# Side-chain changes in a minibinder against a cyanobacterial (2Fe-2S)-binding protein

A site that combines a loop rich in glycine and cysteine with a partly hydrophobic, partly acidic helix poses a mixed chemical problem. A binder has to cover nonpolar groups without leaving the nearby backbone and carboxylates short of polar partners. Here that site belonged to a (2Fe-2S)-binding protein from Cyanobacteriota, and the binder was a helical protein of 68 residues. All structures and effects on binding were computed, and none was measured.

Target sequence: MTFQHPSSSPSPSSPSSHPPISPSISLHFPNTDYPAIAVDPHQPLYANLTLHNSPILFGCRTGICGTCLVAATGDMLSADADEQEVLDILAPHCPTVRLACQIHAIGDLTLTPLQQNPS

Starting binder: PKMLEALKEIKKDPELYDFFLMLIEMSGAEEAHYDFLDQYGEAAVEVFRIRLRKYKEDPSYLYRLFNQ

The predicted pose of the binder on its target:
Amino acid sequence: MTFQHPSSSPSPSSPSSHPPISPSISLHFPNTDYPAIAVDPHQPLYANLTLHNSPILFGCRTGICGTCLVAATGDMLSADADEQEVLDILAPHCPTVRLACQIHAIGDLTLTPLQQNPS
Amino acid sequence: PKMLEALKEIKKDPELYDFFLMLIEMSGAEEAHYDFLDQYGEAAVEVFRIRLRKYKEDPSYLYRLFNQ
């Protein structure tokens, strides 16, 4: 079984109903040692991002805390008014800042963590 | 440390402290909340104040945070 051939044509109940995966999107982490990775855009970013494959910290993974602040560009839903009010407090004057745990990706993203050096 | 000072500020307002504890209970992410206070200090306290205000104005706000 391979995931590159969604061409099966079942006659019975679901014509080609099993694309093996949704189209993945690429997440890029410039100015870090982390290579770009492919993730499922139908899942929240934290479902596929770990300390081993990304520079982004996801403290609570529920969107409550602000540990996941990133500069984000690319194809994503806009921050809603509630998120934006929090962003104005945590990262004023930073127009590309998002809470990574709240990002709904539509396509490829470039993500740069904002709080990577508490020293 | 910033966490202890931020937590002290939260505790000055009992309603805010109760809300902070409620968020921890609902999320199951206690350490993440303390880490947030430690990373952001007074800014984190202000975020909790904003979230309490929004919750009091519209209780469905928390469902939107937890359930998208």
């Amino acid at each position: 079984m391979t995931f590159q051939h969604p061409s099966s044509s079942p006659s019975p109940s679901s014509p080609s109903s099993h694309p093996p995966i949704s189209p993945s999107i690429s997440l890029h982490f410039p100015n870090t040692d982390y290579p770009a990775i492919a993730v499922d855009p139908h899942q929240p970013l934290y479902a596929n991002l770990t300390l081993h494959n990304s520079p982004i910290l996801f403290g609570c993974r529920t969107g409550i805390c602000g540990t996941c602040l990133v500069a984000a560009t690319g194809d994503m839903l806009s921050a809603d008014a509630d998120e934006q009010e929090v962003l104005d407090i945590l990262a004023p004057h930073c127009p590309t800042v998002r809470l990574a745990c709240q990002i709904h990706a539509i396509g490829d993203l470039t993500l740069t963590p904002l709080q990577q050096n508490p020293s | 440390p910033k966490m202890l000072e931020a937590l002290k500020e939260i505790k000055k307002d009992p309603e805010l402290y109760d809300f902070f504890l409620m968020l921890i209970e609902m999320s199951g992410a206690e350490e993440a909340h303390y880490d947030f206070l430690d990373q952001y200090g007074e800014a984190a306290v202000e975020v909790f104040r904003i979230r309490l205000r929004k919750y009091k104005e519209d209780p469905s706000y928390l469902y939107r945070l937890f359930n998208q």

Each candidate was made from the parent, meaning the best design up to that point. All changes were in the binder, and target residues are identified as such.

## The acidic edge and the nonpolar surface

The first candidate was A32L+H33N+K54E. A32 had rested on target G59 and C60, H33 on target I64, and K54 had formed salt bridges with target D82 and E85. Predicted affinity fell sharply, and no reliable binding mode emerged. Placing a carboxylate beside two others plausibly contributed, although the changes were not separated.

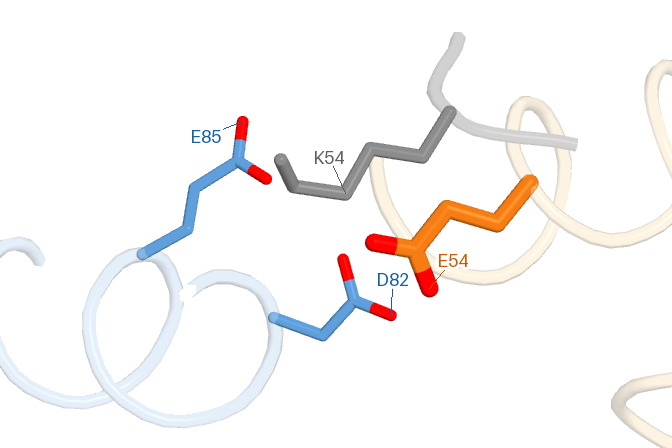
K54E beside target D82 and E85, with the old side chain in gray, the new one in orange and target residues in blue. Dashes in these pictures mark polar contacts in a single prediction; the text goes by what most predictions agree on, which may be fewer bonds.

F36V+V47A+K54Y altered the same lysine, along with F36, which lay on target C65, G66 and L90, and V47, which met target V86, I89 and L90. The combination was predicted to be severely damaging. Its placement was uncertain, but it probably sacrificed both nonpolar packing and charge pairing.

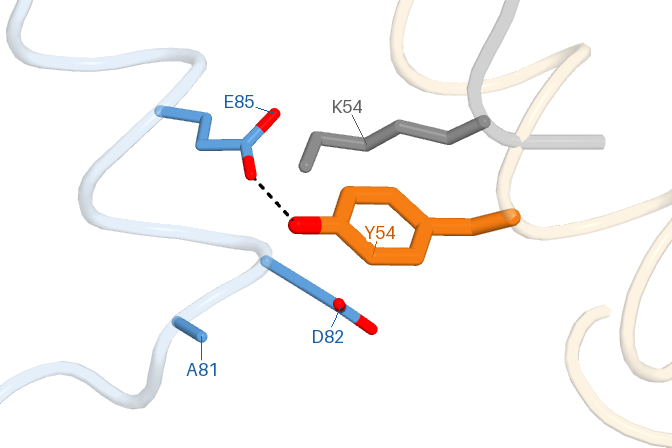
K54Y with target A81, D82 and E85.

L23V shortened a helix 2 side chain that touched target I64. It was predicted to be neutral. Valine still reached that isoleucine, suggesting some latitude in size.

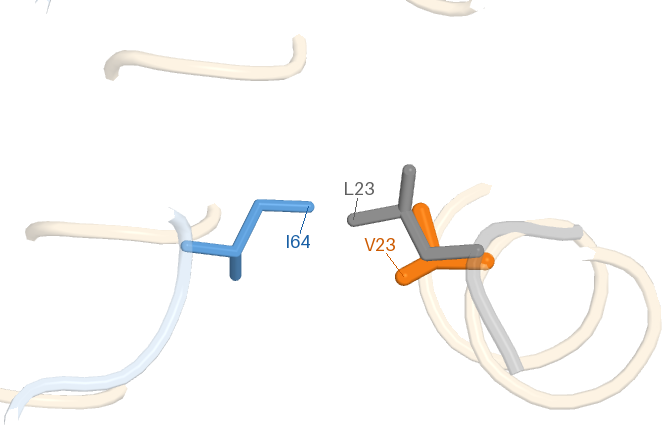
L23V next to target I64.

Y40Q replaced a helix 3 ring lying against target L69 and L90. Predicted affinity held steady. Glutamine kept only the contact with target L90, so the other seemed dispensable.

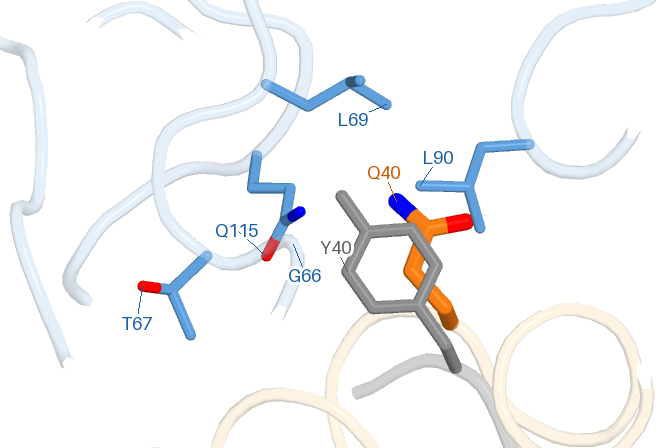
Y40Q with target G66, L69 and L90.

A32K+V47I+Y61M changed residues facing target G59 and C60, target V86, I89 and L90, and target D82, respectively. It was predicted to be deleterious, and the complex could not be modelled with confidence. Larger side chains at binder positions 32 and 47 may have crowded the interface.

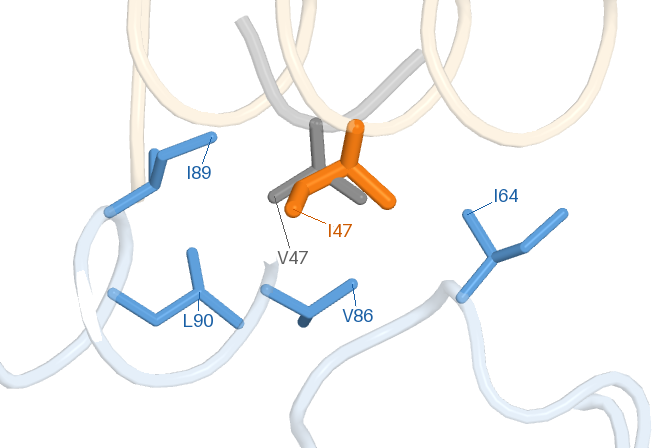
V47I among target I64, V86, I89 and L90.

In A32M+H33G+Q68E, the first two positions had contacted target G59, C60 and I64, while the terminal Q68 only grazed target C101. Predicted affinity fell. No dependable structure was available to explain this, though glycine could have weakened helix 3 and methionine may have been too bulky.

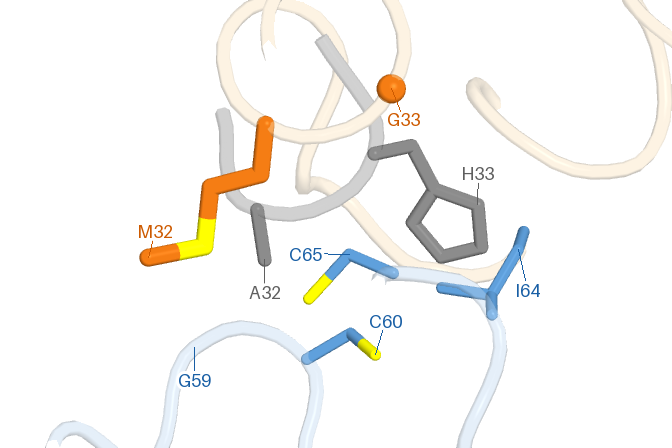
A32M+H33G near target G59, C60, I64 and C65.

## Helices 4 and 5 of the binder

F66Y added a hydroxyl to a helix 5 ring in contact with target T62 and I64. The change was predicted to be tolerated, without gain. Tyrosine preserved both contacts, presumably because the ring did the packing.

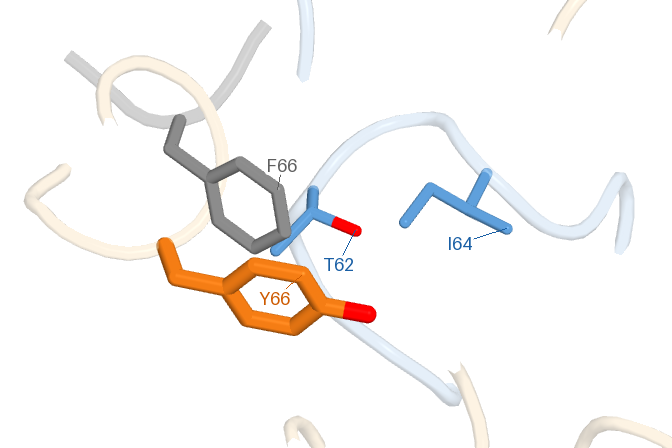
F66Y beside target T62 and I64.

F36I+A43V+R51Y replaced the ring over target C65, G66 and L90, an alanine at the fringe of target I89 and L90, and a helix 4 arginine. R51 had leaned on target I64 and hydrogen-bonded to the backbone of target G63 and I64. The set was predicted to be damaging and gave no trustworthy arrangement. Loss of the F36 ring was one possible cause among several.

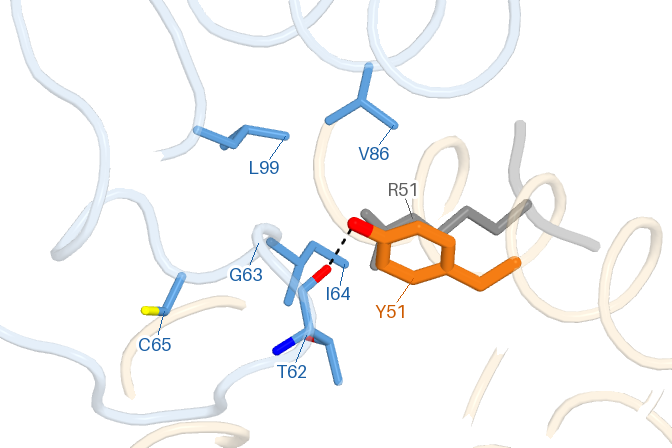
R51Y with target G63, I64, C65 and V86.

V47I+I50E+L65I involved the valine on target V86, I89 and L90, an isoleucine on target E85 and I89, and a leucine on target I64. Predicted affinity dropped. The geometry was unresolved, but the new glutamate may have been repelled by target E85.

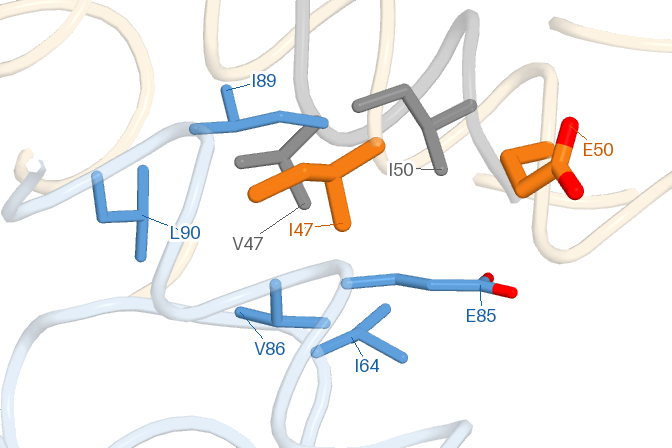
V47I+I50E facing target E85, V86, I89 and L90.

Y61H exchanged a helix 5 ring that rested against target D82. The predicted effect was neutral. Histidine made no lasting contact, while binder L65 picked up target T62, so the tyrosine contact appeared minor or replaceable.

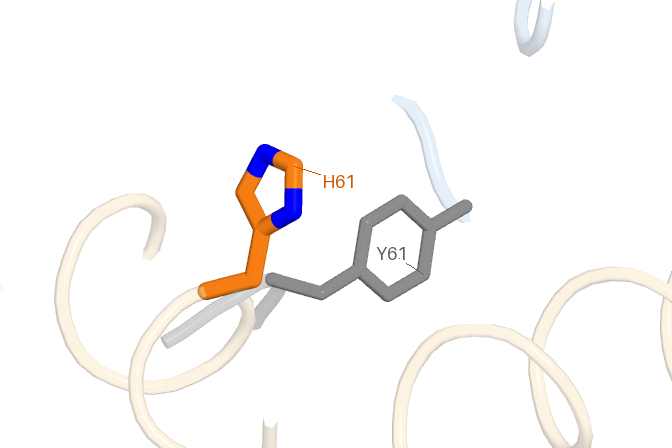
Y61H, with the old binder superimposed on the new pose and no target residue near enough to draw.

## The surface around target I89 and L90

F36Q put an amide in place of the helix 3 ring spanning target C65, G66 and L90. This single change was predicted to be deleterious, and the binder no longer docked convincingly. A flexible polar chain was probably a poor cover for this largely nonpolar surface.

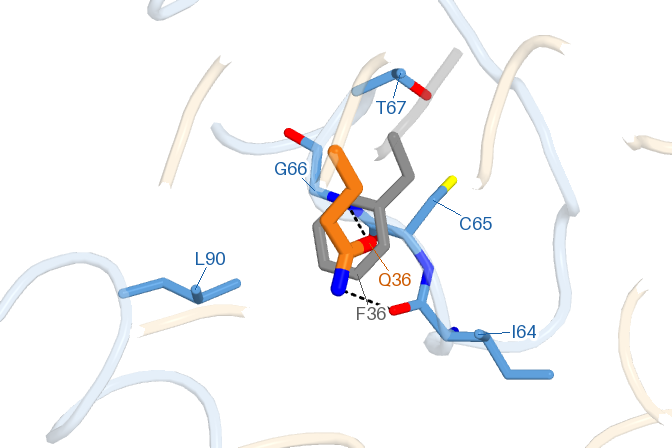
F36Q with target I64, C65, G66 and L90.

E46K reversed the charge of a helix 4 residue touching target I89. Predicted affinity was essentially unchanged. Lysine made the same contact, which suggested that the aliphatic stem mattered more than the charged tip.

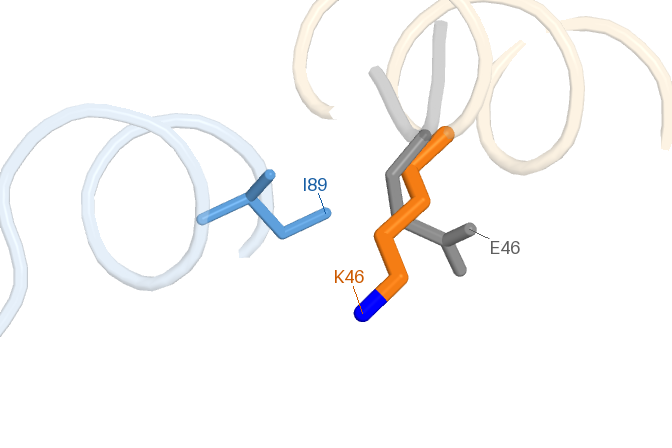
E46K next to target I89.

A43V+A44V+E46N changed that glutamate and two alanines, with A43 just reaching target I89 and L90 and A44 just reaching target L90. The candidate was predicted to be damaging, and its position on the target was ill defined. Valine and asparagine favor helices less than the residues they replaced, so helix 4 may have suffered.

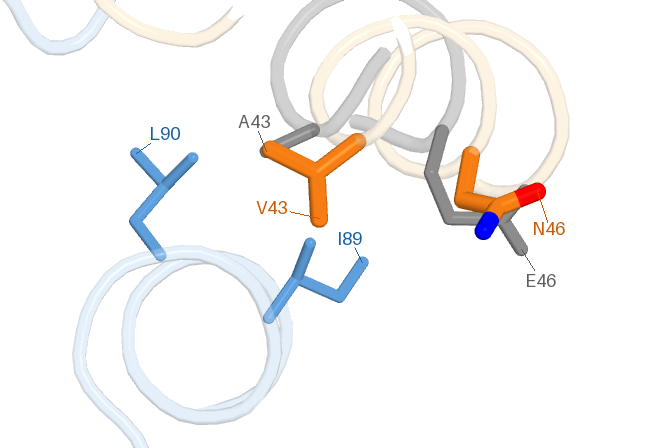
A43V+E46N near target I89 and L90.

## The loop around target I64

L65G removed a helix 5 side chain from its contact with target I64. It was predicted to be tolerated, and the starting design remained the parent. The binder shifted, leaving glycine only brushing target Y46, R61 and T62. A29 lost target C60 and F66 lost target I64, and the contacts did not explain why this cost so little.

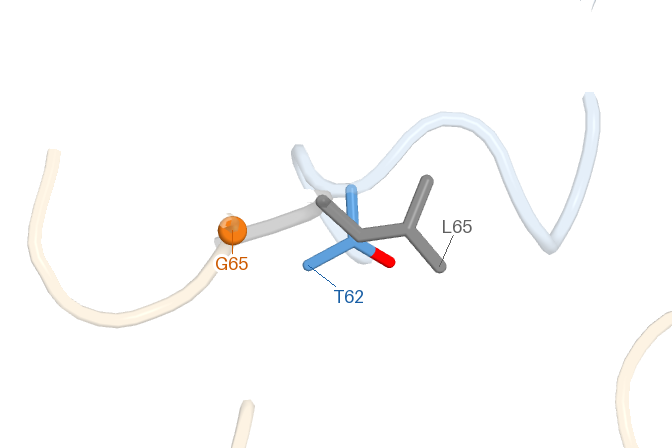
L65G near target T62, with the old binder superimposed on the new pose.

R51K replaced the arginine that lay against target I64 and hydrogen-bonded to the backbone of target G63 and I64. Predicted affinity rose greatly, and this candidate became the parent. Lysine kept the packing without the hydrogen bonds, and binder V47 and F48 now reached target I64 as well. Packing was lost between A29 and target C60, K54 and target D82, and F66 and target I64. The slimmer side chain may have let helix 4 close around the isoleucine, outweighing those losses.

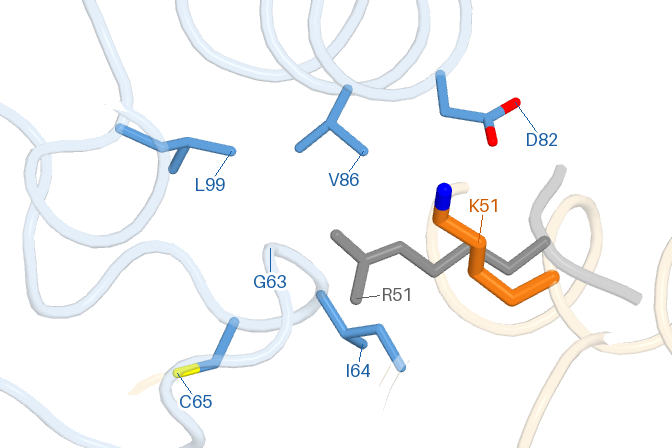
R51K with target G63, I64, C65 and V86.

L4E+E30K+H33F combined two positions lacking stable target contacts with H33, which in this parent only skimmed target C60. The set was predicted to be beneficial, and all three changes were carried forward. F33 settled on target C60 and I64, and Y61 came against target D82, while E4 and K30 formed no persistent contact. Better nonpolar cover by F33 was a plausible reason, but no candidate isolated it.

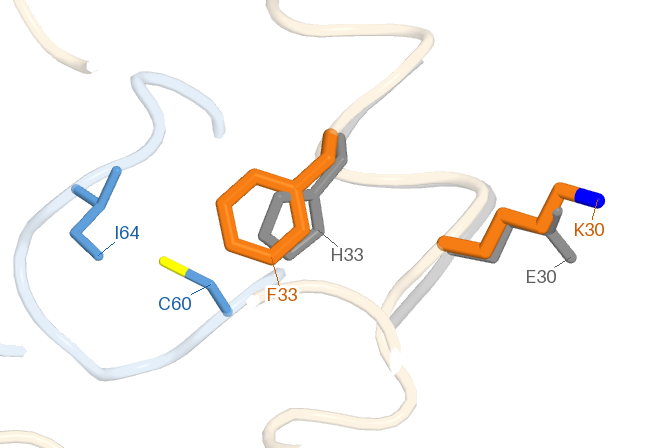
E30K+H33F with target C60 and I64.

R53I+L65H+F66D altered an arginine in marginal contact with target E85, the leucine on target I64 and the ring on target T62. It was predicted to be strongly deleterious. I53 and D66 had no steady partners, and H65 only grazed target Q102. F33 moved from target I64 to target C65, while S27 gained target C60 and A29 gained target G59. Since L65G had been tolerated in an earlier parent, the harm may have come from the new polar groups or from losing both helix 5 hydrophobes together.

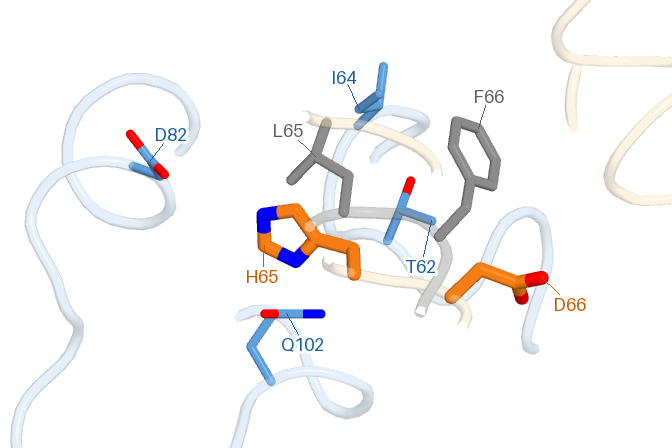
L65H+F66D with target T62, I64, D82 and Q102.

F36I substituted a branched aliphatic chain for the ring that now covered target I64, C65, G66 and L90. Predicted affinity declined. Isoleucine retained only target C65 and G66. F33 and V47 also lost target I64, and Y61 lost target D82, although S27, A29 and F33 gained target C60, G59 and C65, respectively. Hydrophobicity alone seemed insufficient without the reach of the ring.

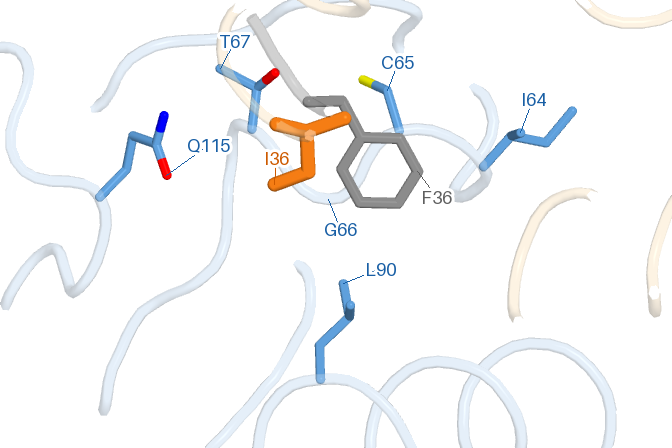
F36I with target I64, C65, G66 and L90.

A29L+F33R+F36K changed a loop alanine on target C60 and the two rings that together covered target C60, I64, C65, G66 and L90. A large fall in predicted affinity followed, with no credible model of the complex. Placing two positive charges on that nonpolar surface was a likely cause.

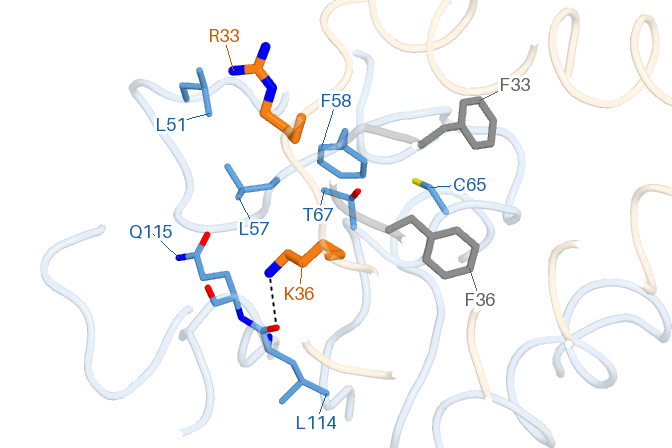
F33R+F36K with target L57, F58, C65, T67 and Q115.

## The interface as a whole

The best design carried L4E+E30K+H33F+R51K. It was predicted to bind far better than the starting design, and its interface was modelled with confidence.

Final binder: PKMEEALKEIKKDPELYDFFLMLIEMSGAKEAFYDFLDQYGEAAVEVFRIKLRKYKEDPSYLYRLFNQ

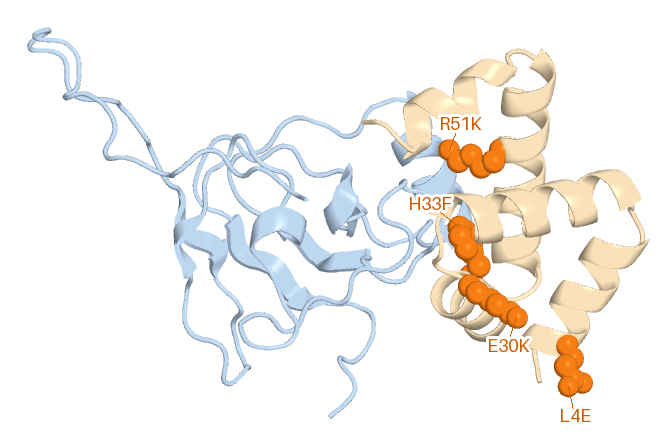
The final complex, with the target in pale blue, the binder in pale orange and side chains that differ from the start as orange spheres.

The predictions favored a close, largely nonpolar enclosure of target I64, formed by binder L23, F33, F36, V47, F48, K51 and L65. The clearest preferences were for lysine over arginine at position 51, even at the expense of backbone hydrogen bonds, and for phenylalanine at position 36, bridging the target loop and target L90. Combined changes gave less direct support for phenylalanine at 33, a small residue at 32, valine at 47, and lysine at 54 to pair with target D82 and E85.

Binder positions 23, 40, 46, 61, 65 and 66 each accepted a single change with little predicted effect. The predictions argued against smaller or polar residues at 36. More tentatively, they disfavored acids facing target D82 and E85, charges in place of the helix 3 rings, valines at 43 and 44, and polar residues at both 65 and 66.